The target is the bacterial mercuric resistance operon regulatory protein.

Target sequence: MPSMIMRIGELAKSAGVSVETVRYYQRRGLLDIPERPYGENRHYSTSHRDRLYFIKRAQALGFTLSEISSLLELSASDCAEVESVANRKLLLVREKLNDLAKIEAVLEQAVASCKDRKPYEGCPIIESLIEEKN

Starting antibody Fv, numbered sequentially along its heavy (H:) and light (L:) chains: VH: QVQLVQSGAEVKKPGSSVKVSCKASGYSFTAFRISWVRQAPGQGLEYLGIINDDLEWINYNEKFKGRVTITADKSTSTAYMELSSLRSEDTAVYYCARLLVGTVGGRRRREVWGQGTMVTVSS VL: DVVMTQSPLSLPVTLGQPASISCRSSQSLLFDDDLNFLYWFQQRPGQSPRRLIYEASNLDSGVPDRFSGSGSGTDFTLKISRVEAEDVGVYYCMQGQQLPRTFGQGTKLEIK

Folding the sequences together gives this model.
């Protein structure tokens, strides 16, 4: 498929972020700043959009921008360094998976408790959320 | 290590053309952002043009428009610069380089220059 | 085109003494209120150019810390705190704010 050419506003919209967010990622070195032709605005490609999707997804999974920067280094590392870097990233991913598994277990128990409750009793899901915050 | 290796020196007659190659090695071949710069003997640096790493556009210095053609072959990781209608004032060392613009995170996107290709245009 | 003007064009310096090179652009090189698309290169005799400073003030990998860059907008400076024999060569500034990329005329640094 031919690559799509976008201005920064179209890029931001395509990834569901603000232009300010795109600029912030550029300042952090997470997203490239394309060349600017004389008398024109900078042109962005589907490669920039795909990078934005990756950054957003990694943030949603709980990675910091510093950790995301580390993950992005894998695409440019030589083969000799890739294993060591990948092992460190794998440990990070496994820790996040373990935390999500704990959350899953808590929610499963709360849902099960709610199914066994009678109408005149409080909702176990709501009670669980209130108690944990306290 | 990332390297840019250029084709060898050439001697050309006025009115002919020259095509200089620039082969990238030692890194992923998804990035072909290659600029061409020349330096006449005893003179400063002069920008010729760029092929962007998405290969979606090529930009030429207007001074050379119509005489310079920049191309690339992803399968061989090689960029090319062709200069036509050669004149004696085109005698120069021609460089390919990965010149970076904007913020570069980490150390992976380092600037790299080829060794240069001497093109001599003489009658 | 963005015009880049270097001063001085010739710079004889005594070993161990400081050196300073000025670069002025015809247009602002400031991007996003923070980044200046100004680059400094060194070309030693018989060699390809080598980047020393990127984005006005950031030292490139492997460049000695006696080199520093400063400035913003249209006025920029490269400094060498103590000149060494290996610093002989020609120094160029380059702007990356818009195409075509343009270079200063060069400053030839020599040891007196």
């Amino acid at each position: 498929m031919p690559s799509m050419i976008m201005r920064i506003g179209e890029l931001a919209k395509s990834a569901g972020v603000s232009v300010e967010t795109v600029r912030y990622y550029q300042r952090r070195g997470l997203l490239d700043i394309p060349e600017r032709p004389y008398g024109e605005n900078r042109h962005y490609s589907t490669s920039h959009r795909d990078r934005l999707y990756f950054i957003k997804r990694a943030q949603a999974l709980g990675f910091t921008l510093s950790e995301i920067s580390s993950l992005l280094e894998l695409s440019a590392s030589d083969c000799a360094e890739v294993e060591s870097v990948a092992n460190r990233k794998l440990l990070l991913v496994r820790e996040k998976l373990n935390d999500l598994a704990k959350i899953e277990a808590v929610l499963e128990q709360a849902v099960a408790s709610c199914k066994d409750r009678k109408p005149y009793e409080g909702c176990p899901i709501i009670e669980s959320l209130i108690e944990e915050k306290n | 290590q990332v390297q840019l290796v250029q084709s060898g020196a050439e001697v050309k007659k006025p009115g002919s053309s020259v095509k200089v190659s620039c082969k990238a090695s030692g890194y992923s071949f998804t990035a072909f952002r290659i600029s061409w710069v020349r330096q006449a003997p005893g003179q400063g640096l002069e920008y010729l043009g760029i092929i962007n790493d998405d290969l979606e556009w090529i930009n030429y210095n207007e001074k050379f428009k119509g005489r310079v053609t920049i191309t690339a072959d992803k399968s061989t990781s090689t960029a090319y610069m062709e200069l036509s209608s050669l004149r004696s004032e085109d005698t120069a060392v021609y460089y390919c380089a990965r010149l970076l613009v904007g913020t570069v995170g980490g150390r992976r996107r380092r600037e790299v220059w080829g060794q240069g290709t001497m093109v001599t245009v003489s009658s | 085109d963005v015009v880049m003007t270097q001063s001085p064009l010739s710079l004889p310096v005594t070993l161990g003494q400081p050196a300073s090179i000025s670069c002025r652009s015809s247009q602002s090189l400031l991007f996003d209120d923070d980044l200046n698309f100004l680059y400094w290169f060194q070309q030693r005799p018989g060699q390809s150019p080598r980047r020393l400073i990127y984005e006005a003030s950031n030292l490139d990998s492997g460049v000695p810390d006696r080199f520093s860059g400063s400035g913003s907008g249209t006025d920029f400076t490269l400094k060498i705190s103590r000149v060494e024999a290996e610093d002989v060569g020609v120094y160029y500034c380059m702007q990356g704010q818009q195409l075509p990329r343009t270079f200063g005329q060069g400053t030839k640094l020599e040891i007196k």

All structures and binding outcomes here are computer predictions, not measurements.

## Candidate 1

L:p.Phe31His + L:p.Arg101Lys ranks about level with the starting design, which remains the baseline. In CDR-L1, L:Phe31 rests against target Arg23, Ile33 and Arg42, whereas histidine only grazes the last two. In CDR-L3, lysine preserves arginine's salt bridge to target Glu35. Nearby, L:Asp32 switches its salt bridge from target Arg27 to Arg23.

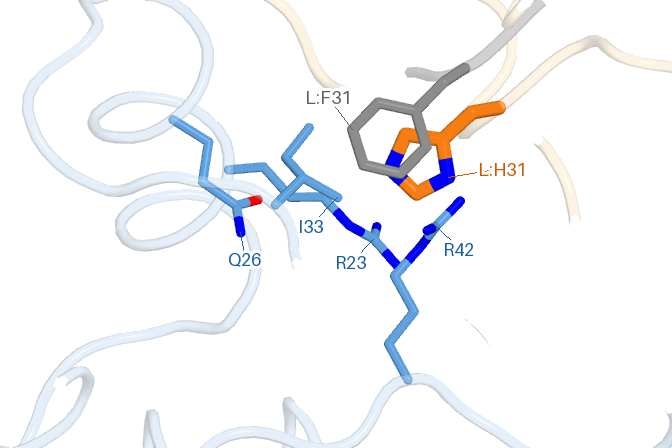
L:p.Phe31His, with the old side chain gray, the new one orange, and target Arg23, Gln26, Ile33 and Arg42 blue. These views use one predicted model apiece and draw its polar contacts as dashes; only those that persist from model to model count as bonds in the text.

## Candidate 2

With L:p.Leu35Asn, the modelled interface deteriorates. This CDR-L1 leucine only brushes target Ile33, and the asparagine variant cannot be placed reliably on the target. So faint a contact does not explain the loss.

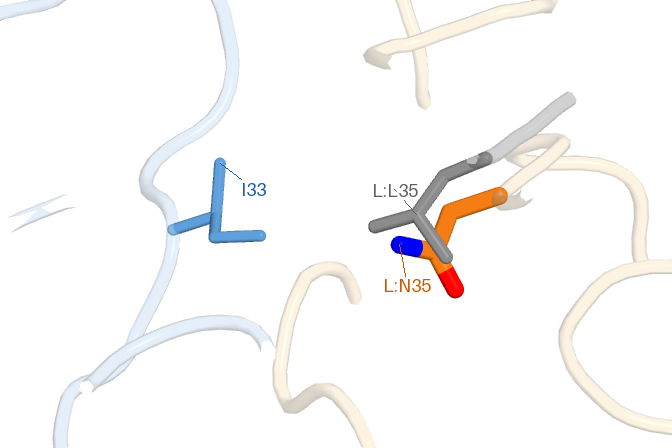
L:p.Leu35Asn beside target Ile33.

## Candidate 3

H:p.Glu56Arg leaves the ranking essentially unchanged. Either side chain lies against target Ser3, suggesting that this CDR-H2 position needs no particular charge. The pose shifts, bringing H:Val2 and H:Arg98 onto target Asp78 without a net benefit.

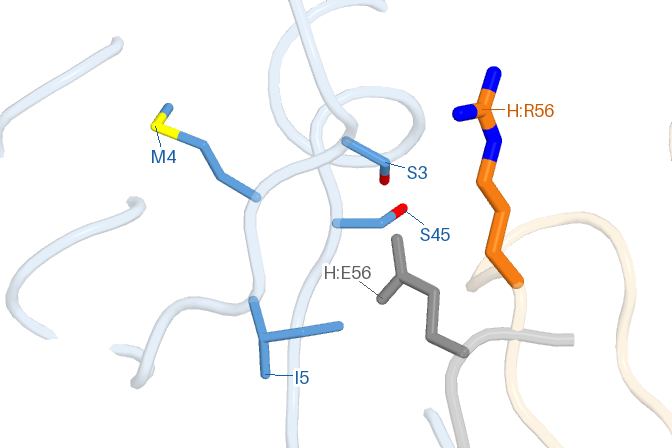
H:p.Glu56Arg with target Ser3, Met4, Ile5 and Ser45.

## Candidate 4

H:p.Gly102Pro is computed to be neutral. In CDR-H3, glycine skims target Ile33, and proline skims both Asp32 and Ile33. The more rigid residue seems to fit, but added contacts elsewhere, including a backbone hydrogen bond from L:Leu99 to target Tyr38, bring no advantage.

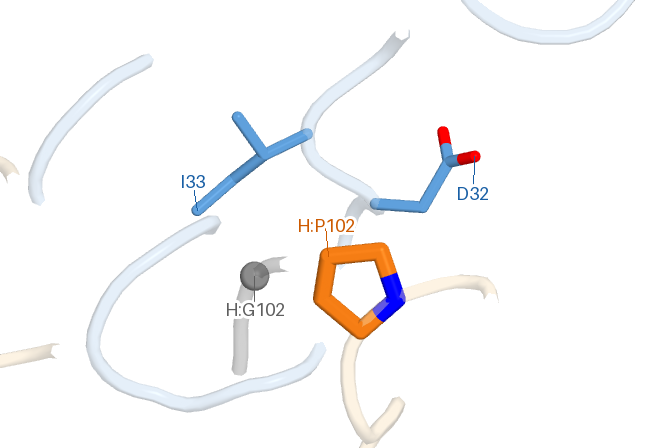
H:p.Gly102Pro next to target Asp32 and Ile33.

## Candidate 5

The modelled interface holds steady with H:p.Arg108Phe. The CDR-H3 arginine lies along target Glu73 and forms a salt bridge with it. Phenylalanine gives up the charge pair but still covers Glu73 and reaches Ala76, so packing may substitute for charge. Elsewhere, H:Val104 gains contacts while H:Trp57 loses some.

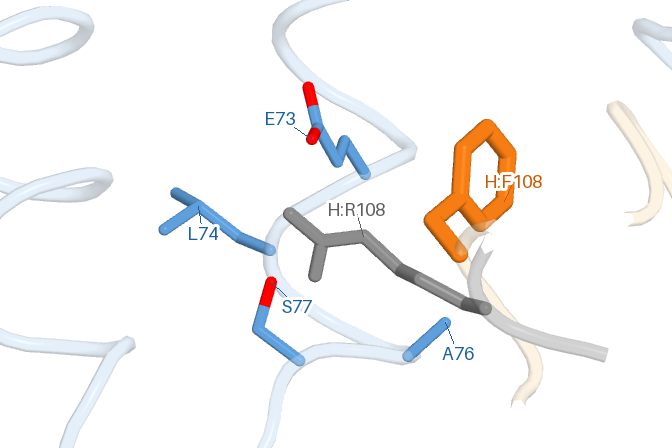
H:p.Arg108Phe among target Glu73, Leu74, Ala76 and Ser77.

## Candidate 6

H:p.Arg108Pro ranks far worse. No dependable pose emerges to show what becomes of the contact with target Glu73. Because phenylalanine is tolerated, lost charge alone is an unlikely cause; proline may lack the reach or distort the loop.

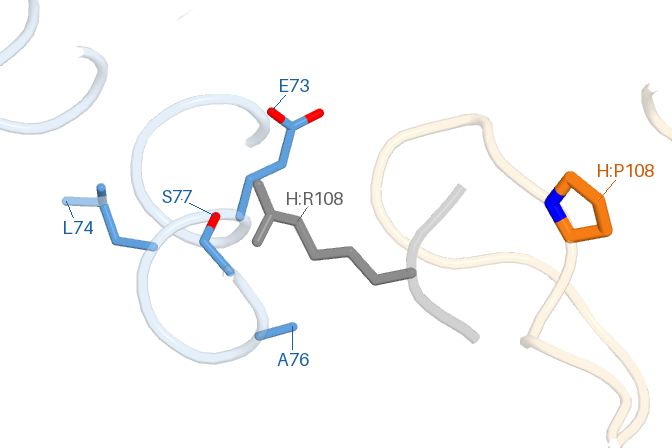
H:p.Arg108Pro laid onto the earlier design's pose, with target Glu73, Leu74, Ala76 and Ser77.

## Candidate 7

On its own, L:p.Arg101Lys is computed to be favorable and becomes the baseline. Both residues pair with target Glu35, and the added contact is a remote hydrogen bond from H:Asp54 to target Ser47, so the local chemistry does not explain the gain. In hindsight, the histidine in candidate 1 probably cancels this benefit.

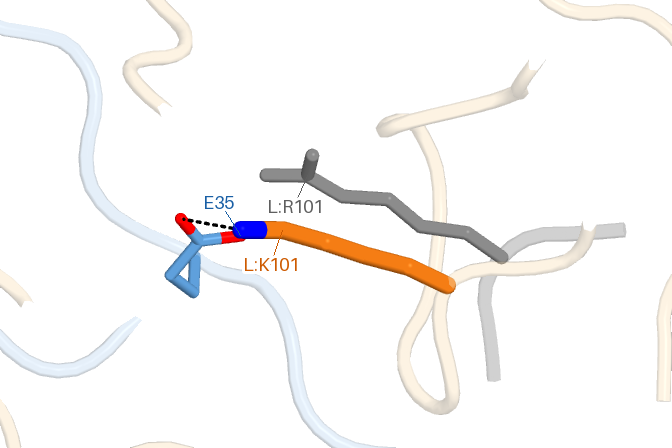
L:p.Arg101Lys facing target Glu35.

## Candidate 8

The modelled interface improves with L:p.Asp34Tyr, which is carried forward. The CDR-L1 aspartate hardly reaches Arg27 on a target helix, while tyrosine settles against it. A broad ring can cover an arginine side chain, which plausibly matters more than an opposite charge too distant to pair. L:Leu99 also gains a backbone hydrogen bond with target Tyr38.

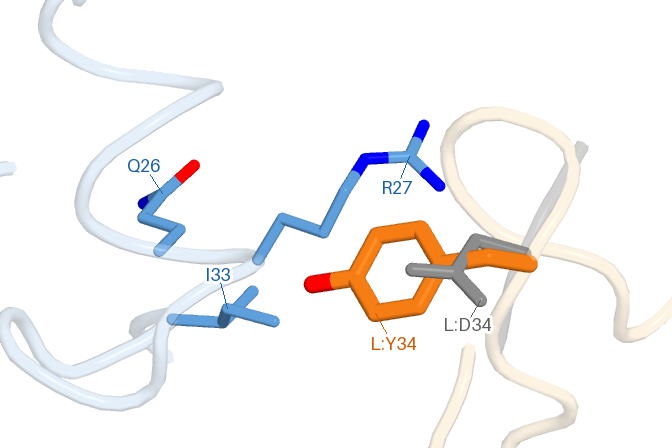
L:p.Asp34Tyr with target Gln26, Arg27 and Ile33.

## Candidate 9

H:p.Trp57Phe + H:p.Val104Ala ranks alongside the baseline and is not kept. In CDR-H2, phenylalanine retains target Pro37 but loses tryptophan's contact with Glu35 and its hydrogen bond to His43. In CDR-H3, alanine releases target Gly29 yet holds Leu30, Leu31 and Asp32. The separate effects could be small or could offset each other.

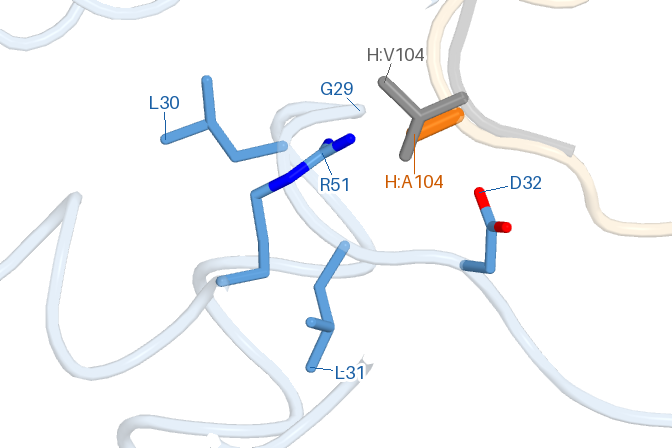
H:p.Val104Ala with target Gly29, Leu30, Leu31, Asp32 and Arg51.

## Candidate 10

L:p.Leu99Trp is computed to be strongly unfavorable. The CDR-L3 leucine nestles against the target loop at Glu35, Arg36 and Pro37, while its backbone pairs with those of Arg36 and Tyr38. Tryptophan keeps only the Arg36 bond, and H:Ile50 and H:Trp57 lose contacts too. The large ring probably disrupts a close fit involving both antibody chains.

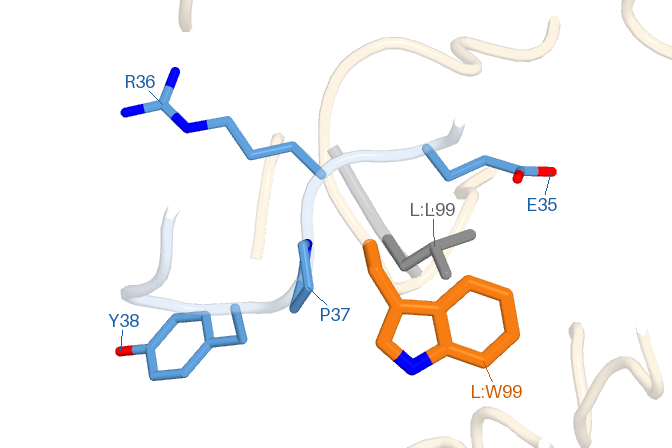
L:p.Leu99Trp beside target Glu35, Arg36, Pro37 and Tyr38.

## Candidate 11

With L:p.Asp32Asn, the modelled interface deteriorates sharply. The CDR-L1 aspartate holds target Arg27 through a salt bridge and a backbone hydrogen bond. Asparagine makes no lasting contact, and the antibody adopts a different pose. Since the residues are similar in size, the negative charge is the likely requirement.

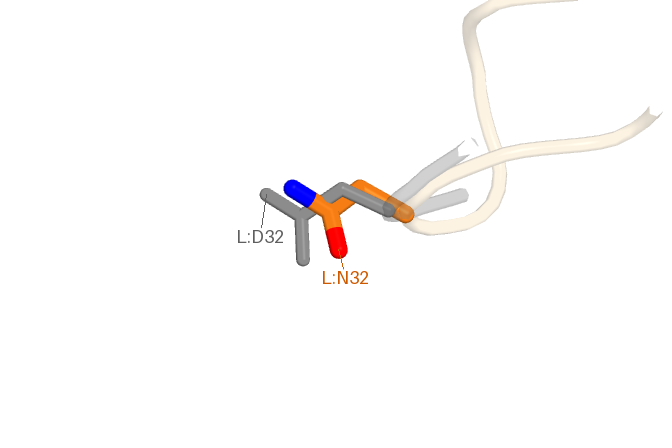
L:p.Asp32Asn, with the old binder laid onto the new pose and no target residue close enough to draw.

## Candidate 12

H:p.Gly102Val makes little difference to the ranking. In the current baseline, glycine forms a backbone hydrogen bond with target Ile33; valine leans against that residue instead, and H:Arg98 loses its salt bridge to target Asp78. The trade appears even, so glycine stays.

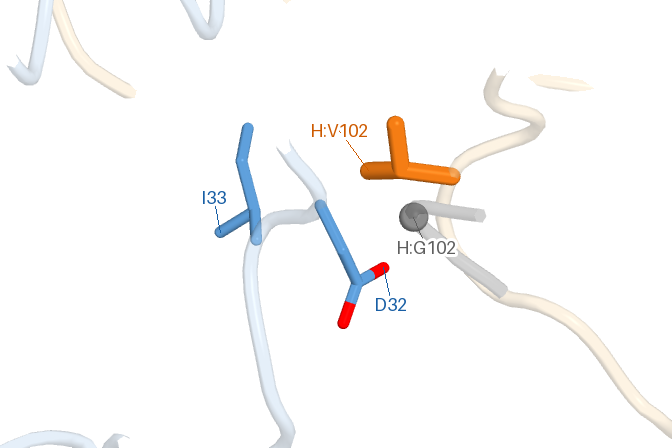
H:p.Gly102Val near target Asp32 and Ile33.

## Candidate 13

The computed effect of L:p.Gln98Ile is negligible. Glutamine and isoleucine both sit against target Tyr38, suggesting that this CDR-L3 contact does not depend on the amide. The baseline is unchanged.

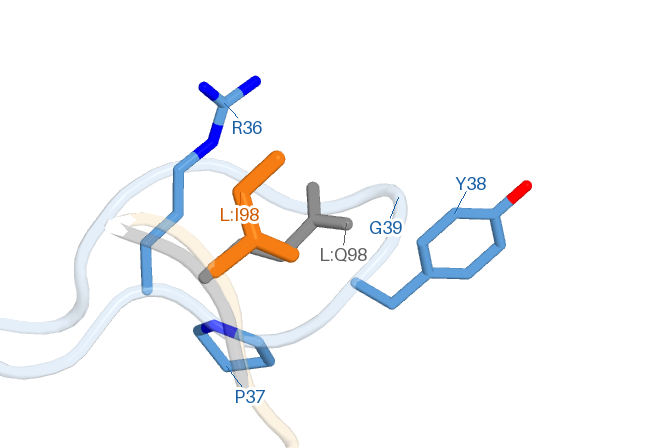
L:p.Gln98Ile with target Arg36, Pro37, Tyr38 and Gly39.

## Candidate 14

H:p.Glu56Lys + L:p.Leu99Ser ranks worse. Lysine loses glutamate's hydrogen bond to target Ser3 and scarcely meets the N-terminus. Serine gains a hydrogen bond to target Glu35 but gives up leucine's packing against Arg36 and Pro37 and the backbone bond to Tyr38. H:Ile50 and H:Trp57 lose the same contacts as in candidate 10, which casts suspicion on the serine, although neither edit is isolated.

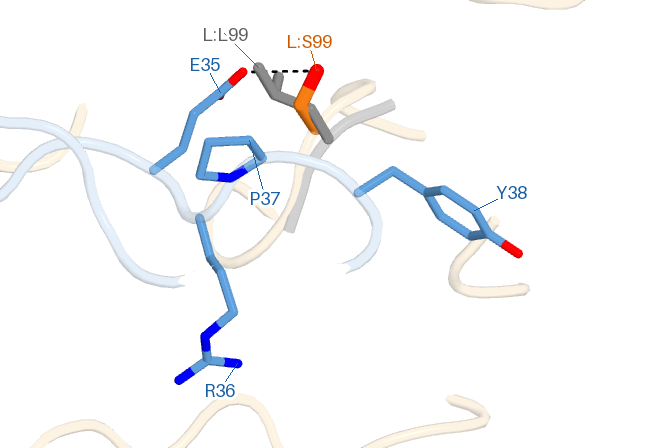
L:p.Leu99Ser beside target Glu35, Arg36, Pro37 and Tyr38.

## Candidate 15

H:p.Asp53Gln + H:p.Val104Ala ranks better, and both edits enter the baseline. Neither H:Asp53 nor H:Gln53 makes a persistent target contact, but their CDR-H2 neighbors gain some: H:Asp54 hydrogen-bonds to target Ser3, and H:Leu55 meets Ser3 and His43. H:Trp57 meanwhile loses its hydrogen bond to target His43.

Alanine again releases target Gly29 while keeping Leu30, Leu31 and the backbone hydrogen bond to Asp32. An indirect adjustment of CDR-H2 may explain the gain, but the credit belongs to the pair.

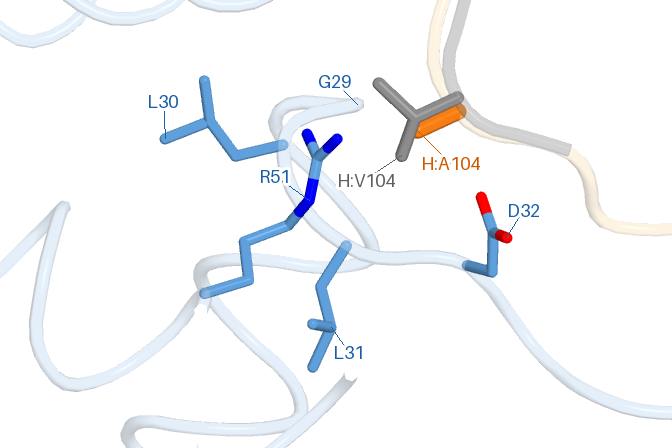
H:p.Val104Ala among target Gly29, Leu30, Leu31, Asp32 and Arg51.

## Candidate 16

H:p.Trp57Phe, now alone, is computed to be highly unfavorable. Tryptophan spans target Pro37 and His43, while phenylalanine reaches only Pro37. The pose shifts, H:Asp54 and H:Leu55 let go of target Ser3, and H:Ala104 loses its bond to target Asp32. The same edit is part of a neutral pair in candidate 9, so its cost seems to depend on the surrounding sequence.

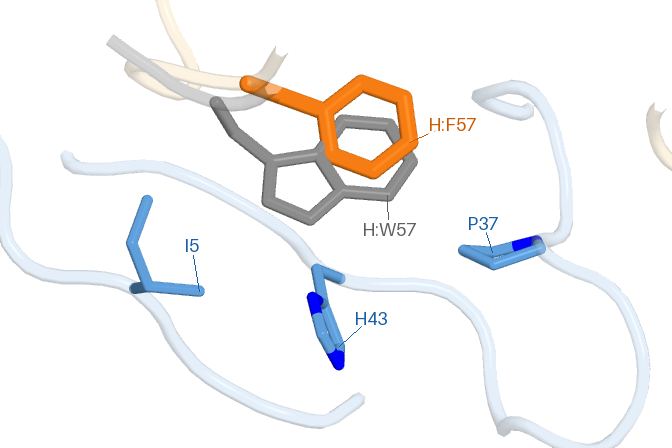
H:p.Trp57Phe with target Ile5, Pro37 and His43.

## Candidate 17

H:p.Trp57Gln ranks about the same as the baseline and is not adopted. Glutamine gives up target Pro37 but touches His43 and hydrogen-bonds to it. Read with candidate 16, this suggests that engaging His43 matters more than an aromatic ring in this baseline.

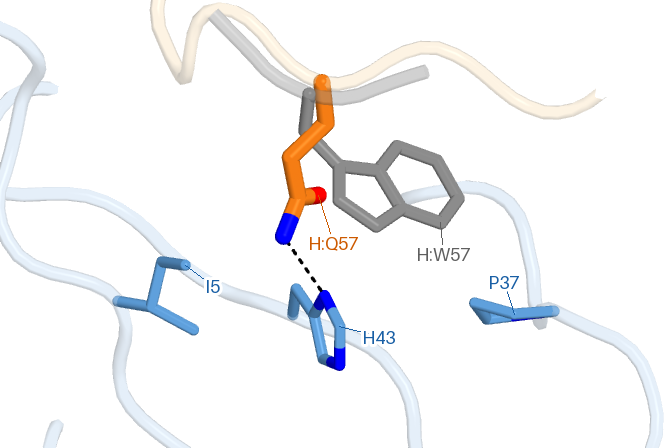
H:p.Trp57Gln with target Ile5, Pro37 and His43.

## The resulting design

Candidate 15 is the best overall, carrying H:p.Asp53Gln + H:p.Val104Ala + L:p.Asp34Tyr + L:p.Arg101Lys. It ranks far better than the start, and its interface is predicted with moderate confidence.

Final sequence: VH: QVQLVQSGAEVKKPGSSVKVSCKASGYSFTAFRISWVRQAPGQGLEYLGIINQDLEWINYNEKFKGRVTITADKSTSTAYMELSSLRSEDTAVYYCARLLVGTAGGRRRREVWGQGTMVTVSS VL: DVVMTQSPLSLPVTLGQPASISCRSSQSLLFDDYLNFLYWFQQRPGQSPRRLIYEASNLDSGVPDRFSGSGSGTDFTLKISRVEAEDVGVYYCMQGQQLPKTFGQGTKLEIK

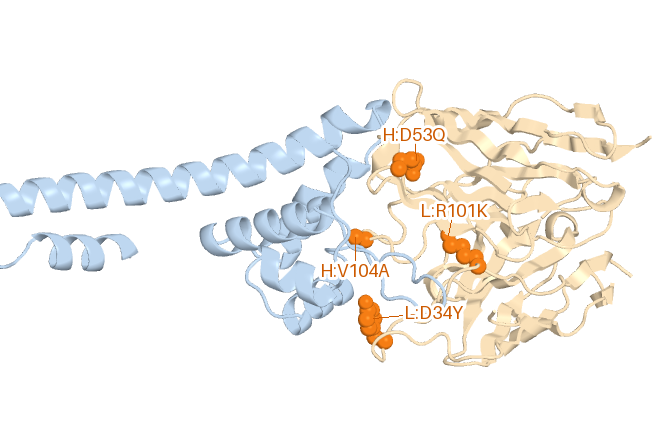
The whole final complex, with the target pale blue, the binder pale orange and side chains that differ from the start as orange spheres.

## What this target wants

In the light chain, the predictions favor meeting target Arg27 with both a negative charge, L:Asp32, and an aromatic ring, L:Tyr34, while L:Phe31 covers target Arg23, Ile33 and Arg42. Along the target loop from Glu35 to Tyr38, they favor a medium-sized hydrophobic residue with backbone pairing, L:Leu99, and lysine over arginine at L:101 for the Glu35 salt bridge.

In the heavy chain, the favored design uses H:Asp54 to hydrogen-bond with target serines, and H:Leu55 and H:Trp57 to engage target His43, with glutamine an acceptable substitute for the tryptophan. Small CDR-H3 residues follow target Gly29 to Ile33 through backbone hydrogen bonds, and a large side chain at H:108, charged or aromatic, covers target Glu73. H:56, H:102 and L:98 tolerate the single edits tried.

The predictions argue against neutralizing L:Asp32, swapping L:Leu35 for asparagine, placing proline at H:108 or, in the final sequence, phenylalanine at H:57. They also disfavor tryptophan, and probably serine, in place of L:Leu99.